# Designing a minibinder against NusA

The target is transcription elongation factor NusA from Nitrososphaeria.

Target sequence: MKTPICTFDAKTGILCSMCENKLDTGQISESDVDGSIILTKLAQKNPDIDKMTLISSKEIDDEIILIFKGSDVRTIRSNIKLFELIYKAFKKNIWIVESDSNDRRFLANLFYPIGIDNINFIWLPDGHKLTRVVTDKKINNVKEKTLESIKKISLSLRKIDLITETDM

Starting binder sequence: PSKEDVEDFLDLVQEGLEAGDATRAKRAYAELVAAASPEELEELREMRARILMMLLMMIENELKDPARKERWRRFYEQFKN

In silico complex, binder last:
């Protein structure tokens, strides 16, 4: 399995001097290290996971965002057992996203199963850009907490300042 | 419910998706619930909700093969109920 740290470091849980320097200089985060170790342990018993590439792991509040190579995201979503094994290993809410998607695809993946009717850009007088997402009213069971998480993740990962509206 | 029992349930979900038949997965889930402590019951409910959300996302947006999409849709409707 490929991760932000050396394979040997991820297997042992002990960072070499190169990976320790990356952590000290902020090239990788503690979440990158922890995510790499957890997934590499899981990969030892799961060949499908061992083939994957973790690009980054981020913690936002009490949620973990795992950034995978795009083909690996599709594999995880199509295999319920793989997703649940990964979810259980982290013991927190996880989000699985693609590393190289454009912003529209990224938002579409974050909002699912919430339907998106429209995405607009609004430029404020001070030059700040807002991204307006109009959601489909057909999805009635969306928790407010889920929308808050989507807004936080979008801002943190892509610098997308979201406002959401329900199409009434 | 043991770790092995949950993994067996997840295998039945995957098999049921391929067959378009949730009967075995529903039975396995009911058995997990029947054996669960109050804390475990909440975890099982959350897991079921995640599975349903993930299935809906795949059916509506990711699956391209019409036959596979229809089998997954049949499973989803059975398992949801």

Every structure and outcome here comes from computational prediction rather than measurement.

## Round 1

Does N61→T make the starting design a weaker predicted binder? No, predicted binding is about the same, and the starting design remains the template for further mutations.

Neither asparagine nor threonine at this helix 3 position holds a steady contact with the target. Elsewhere, binder E46 gains a salt bridge to target K143 and binder M54 settles against target Y112 and P113, without a net benefit.

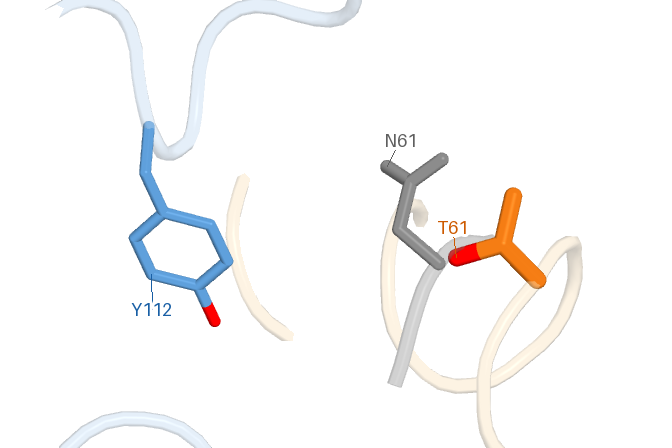
N61→T near target Y112, with the old side chain in gray, the new one in orange and the target in blue. Throughout, dashed lines are the polar contacts of just the one model drawn; the text follows the consensus of the predictions, so the two can differ.

## Round 2

Does K3→D reduce the binder's predicted affinity? No, it raises it greatly, and this variant becomes the template.

In helix 1, binder K3 only grazes target K88, another positive side chain. Aspartate forms a salt bridge with that lysine, so the gain probably comes from turning repulsion into attraction. Binder M53 also picks up target I139, and binder M54 meets target Y112 and P113.

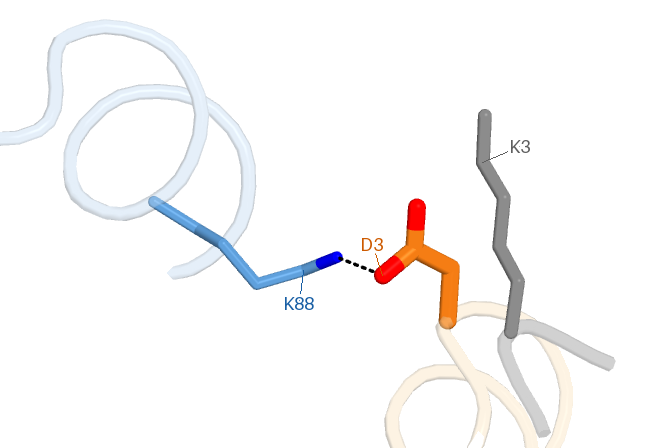
K3→D beside target K88.

## Round 3

Is the variant with E7→V and M58→Q predicted to bind more strongly or more weakly than the template? More strongly, and both mutations carry forward.

In helix 1, binder E7 rests on target L85, whereas valine only brushes target K81 and L85. In helix 3, binder M58 lies against target S78, whereas glutamine hydrogen-bonds to the backbone of target R77. An amide suits an exposed backbone group and may explain the gain, but neither mutation is tested alone.

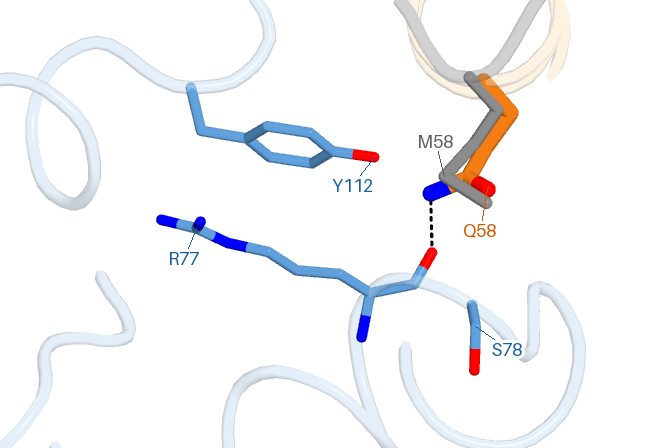
M58→Q with target R77, S78 and Y112.

## Round 4

Is it correct to say that M57→A outperforms the template in predicted binding? Yes, it does, and the variant becomes the template.

Binder M57, in helix 3, touches target Y112, while the much smaller alanine fits against both Y112 and P113. Binder Q58 also gains a hydrogen bond to target Y112. A short side chain plausibly lets the helix sit more snugly against this target loop.

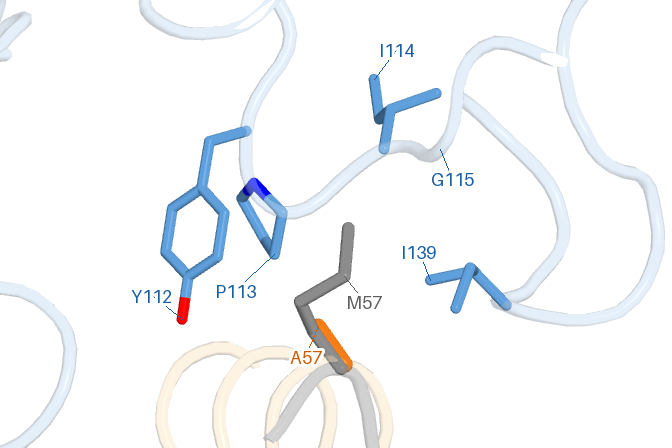
M57→A with target Y112, P113, I114, G115 and I139.

## Round 5

Is predicted binding lost with Q14→E and R50→E? Yes, it declines sharply, and both mutations are dropped.

Binder Q14, in helix 1, hydrogen-bonds to the backbone of target I80 and K81. Glutamate, which lacks the amide's donor group, keeps only the packing against K81. Binder R50, in helix 3, forms a salt bridge with target E84 and leans on target Y87; glutamate gives up both and touches target F83 instead. Binder D11 also loses its packing against target K81. Either mutation could account for the decline.

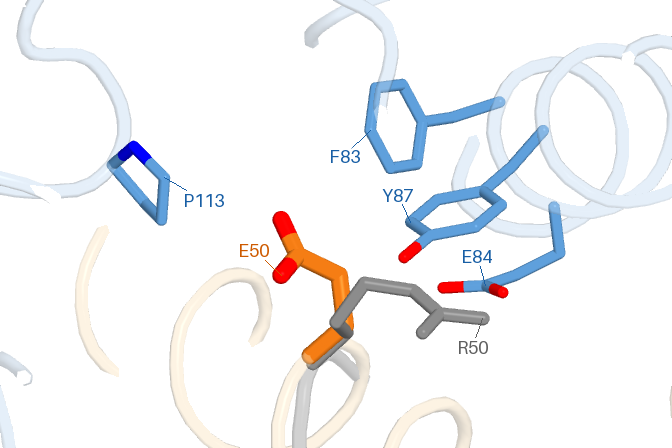
R50→E with target F83, E84, Y87 and P113.

## Round 6

Can the variant with M54→V and Q58→M be expected to out-bind the template? No, it falls short, and the template stands.

Both positions lie in helix 3. Binder M54 spans target I80, F83, E84 and P113, but the shorter valine reaches only I80 and P113. Methionine at binder position 58 loses the hydrogen bonds to target Y112 and the R77 backbone. Neighboring contacts shift too, with some gained and others lost. Reduced packing and missing hydrogen bonds are both plausible causes.

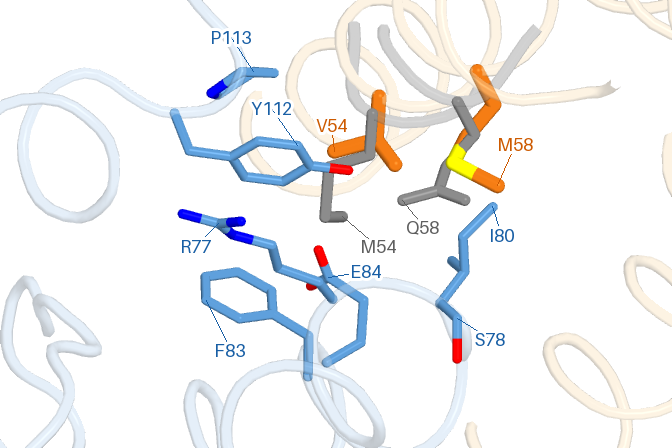
M54→V and Q58→M with target R77, S78, I80, F83, E84, Y112 and P113.

## Round 7

Do R50→K and I51→V make this a weaker predicted binder? Yes, much weaker, and neither mutation is kept.

In the template's helix 3, R50 engages target E84 and Y87, while I51 sits against target I80 and E84. The variant cannot be placed reliably on the target, so its contacts offer no explanation. Lysine keeps the positive charge, which suggests that arginine's shape, isoleucine's extra bulk or both matter.

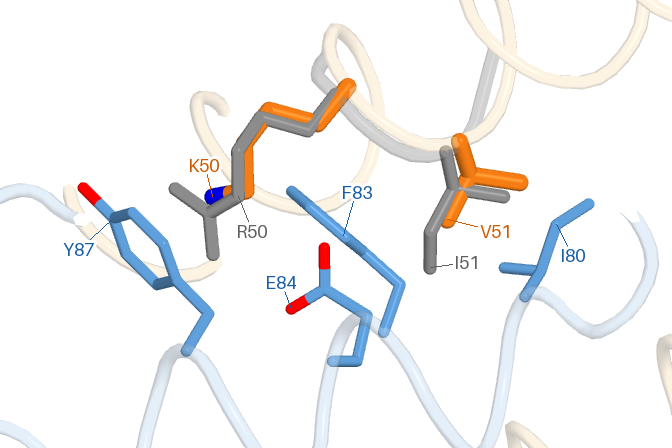
R50→K and I51→V with target I80, F83, E84 and Y87.

## Round 8

Does L10→Q reduce the binder's computed affinity? Yes, it reduces it greatly, so the template keeps its leucine.

Binder L10, in helix 1, nestles against target K81 and E84, whose side chains have nonpolar stems beneath their charged tips. The glutamine variant has no trustworthy modelled binding position. A reasonable inference is that this spot needs hydrophobic packing, which a polar amide supplies poorly.

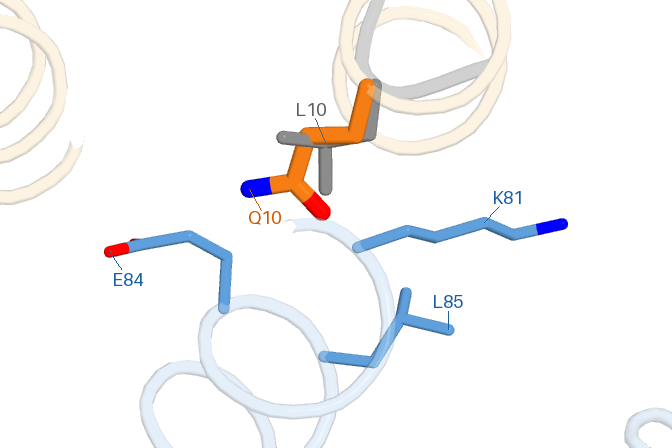
L10→Q, with the variant laid onto the earlier design's pose, beside target K81, E84 and L85.

## Round 9

Is the N61→Y variant a stronger or weaker predicted binder than the template? Neither, it is about on par, and the template is unchanged.

Binder N61, in helix 3, has no lasting target contact. Tyrosine reaches target G115 and D136 and hydrogen-bonds to the latter. Meanwhile, binder M54 loses touch with target P113, which may offset the new contacts.

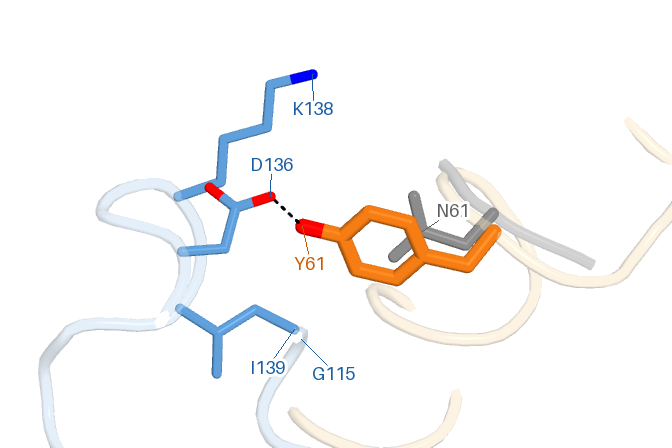
N61→Y with target G115, D136, K138 and I139.

## Round 10

Is it correct to say that W72→F outperforms the template in modelled binding? No, the two are about level, and tryptophan stays.

Binder W72, in helix 4, only skims target S78, and phenylalanine makes no stable contact. Elsewhere, binder Q14 trades a hydrogen bond to the target I80 backbone for one to target N79, binder Q58 loses its bond to target Y112, and binder D11 stops packing against target K81. These shifts leave no clear mark on the outcome.

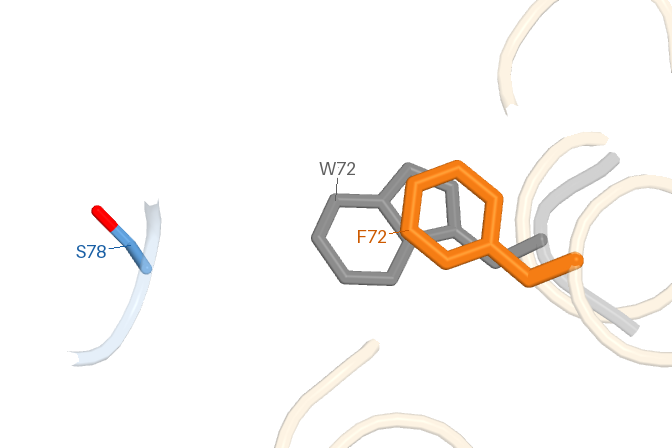
W72→F near target S78.

## Round 11

Is predicted binding lost with L55→A and N61→Y? No, it is gained, and both mutations enter the template.

In helix 3, binder L55 presses against target I80, which alanine hardly reaches. Binder Y61 contacts target G115, D136 and I139, with a hydrogen bond to D136. Binder Q14 also moves its packing from target K81 to N79.

Because N61→Y alone ties in round 9, L55→A makes the difference here, though whether it needs the tyrosine is untested. The smaller side chain may let the helix settle into a better position.

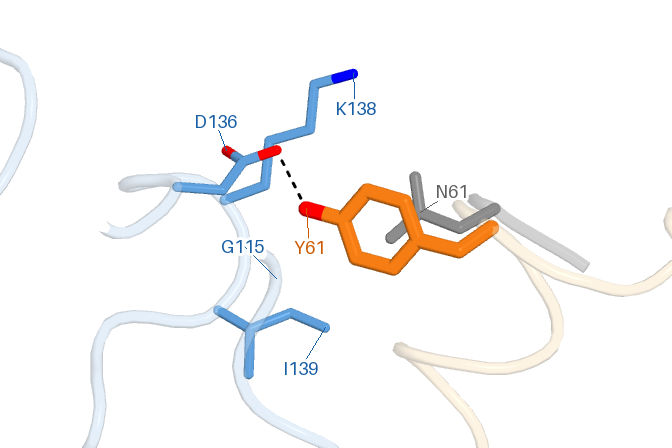
N61→Y beside target G115, D136, K138 and I139.

## Round 12

Can the D3→N variant be expected to out-bind the template? No, it roughly ties, and aspartate is retained.

Binder D3, in helix 1, both lies against target K88 and forms a salt bridge with it. Asparagine keeps only the packing. The tie suggests that the large gain in round 2 owes more to removing the binder's lysine than to creating the bridge.

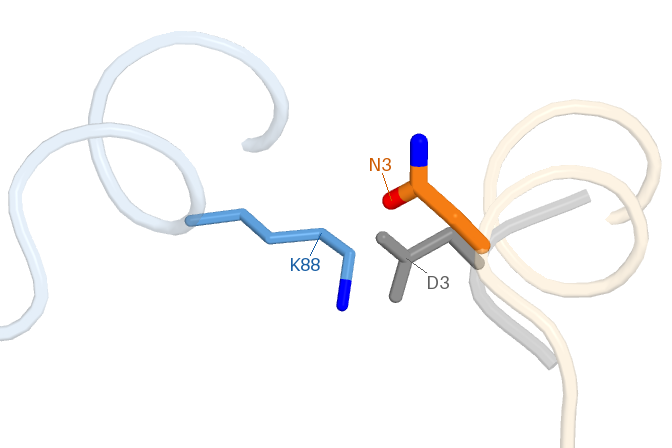
D3→N beside target K88.

## Round 13

Does E62→L make this a weaker predicted binder? No, predicted binding is essentially unchanged, and the template stays.

Binder E62, in helix 3, makes only glancing contact with target R77 and Y112. Leucine does rest against Y112, a natural partner for a hydrophobic side chain, but this extra contact seems to add little.

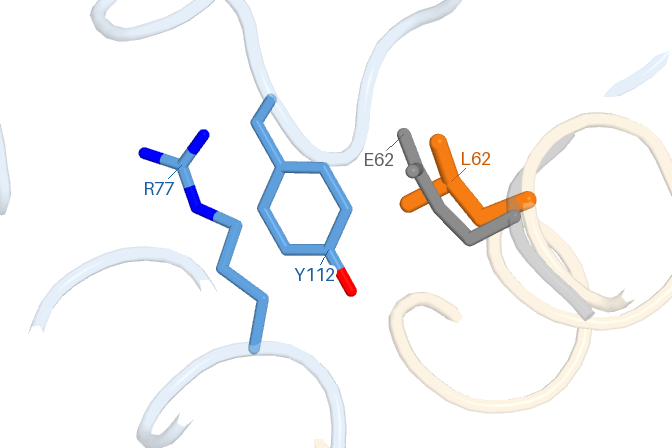
E62→L with target R77 and Y112.

## Round 14

Does R50→D reduce the binder's predicted affinity? Yes, by a wide margin, and the template keeps arginine.

The salt bridge from helix 3 to target E84 and the packing against target Y87 disappear, and aspartate puts a negative charge close to E84. Binder I51 also loses contact with E84, and binder Q14 loses its hydrogen bond to the target K81 backbone. This single mutation shows that position 50 matters in its own right, probably through both charge and reach, consistent with rounds 5 and 7.

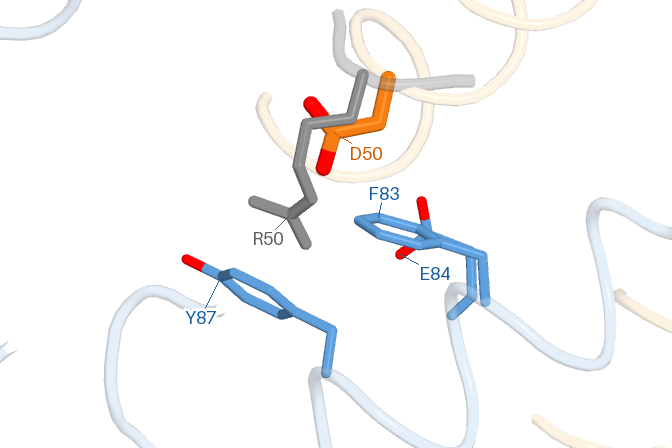
R50→D with target F83, E84 and Y87.

## Round 15

Is the M53→E variant a stronger or weaker predicted binder than the template? Neither, it is about equal, and the mutation is not carried forward.

Binder M53, in helix 3, lies against target P113, I139 and N141, while glutamate just grazes target P113 and N140. The contacts do not explain why this loss of packing costs so little.

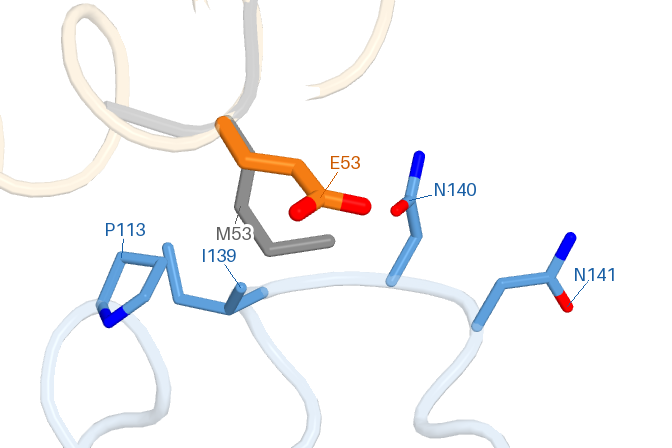
M53→E with target P113, I139, N140 and N141.

## The resulting design

The best design is the round 11 variant, which carries K3→D, E7→V, L55→A, M57→A, M58→Q and N61→Y. It is predicted to bind far better than the starting design, and its interface is modelled with confidence.

Final binder sequence: PSDEDVVDFLDLVQEGLEAGDATRAKRAYAELVAAASPEELEELREMRARILMMALAQIEYELKDPARKERWRRFYEQFKN

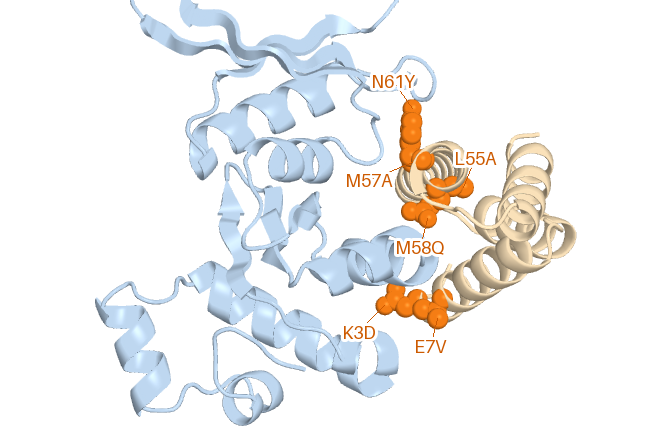
The final complex, with the target in pale blue, the binder in pale orange and the side chains that differ from the start as orange spheres.

## What this target wants from a binder

The predictions favor a binder whose helices 1 and 3 grip the target's helical surface from I80 to K88. The best-supported anchors are binder R50, which pairs with target E84 and leans on Y87, and hydrophobic binder L10, against target K81 and E84. Binder I51 and M54 add nonpolar packing around target I80, while binder Q14 and Q58 offer amides to the target backbone. The evidence for these four comes only from paired mutations.

Small side chains are favored at binder position 57, against target Y112 and P113, and at binder position 55, at least when binder Y61 reaches toward target D136. Binder position 3, facing target K88, does about equally well with aspartate or asparagine. Binder positions 53, 62 and 72 tolerate the substitutions tried.

In the binder, the predictions disfavor lysine at position 3, polar glutamine at position 10 and an acidic residue at position 50. They also argue against two seemingly mild pairs: R50→K with I51→V, and M54→V with Q58→M.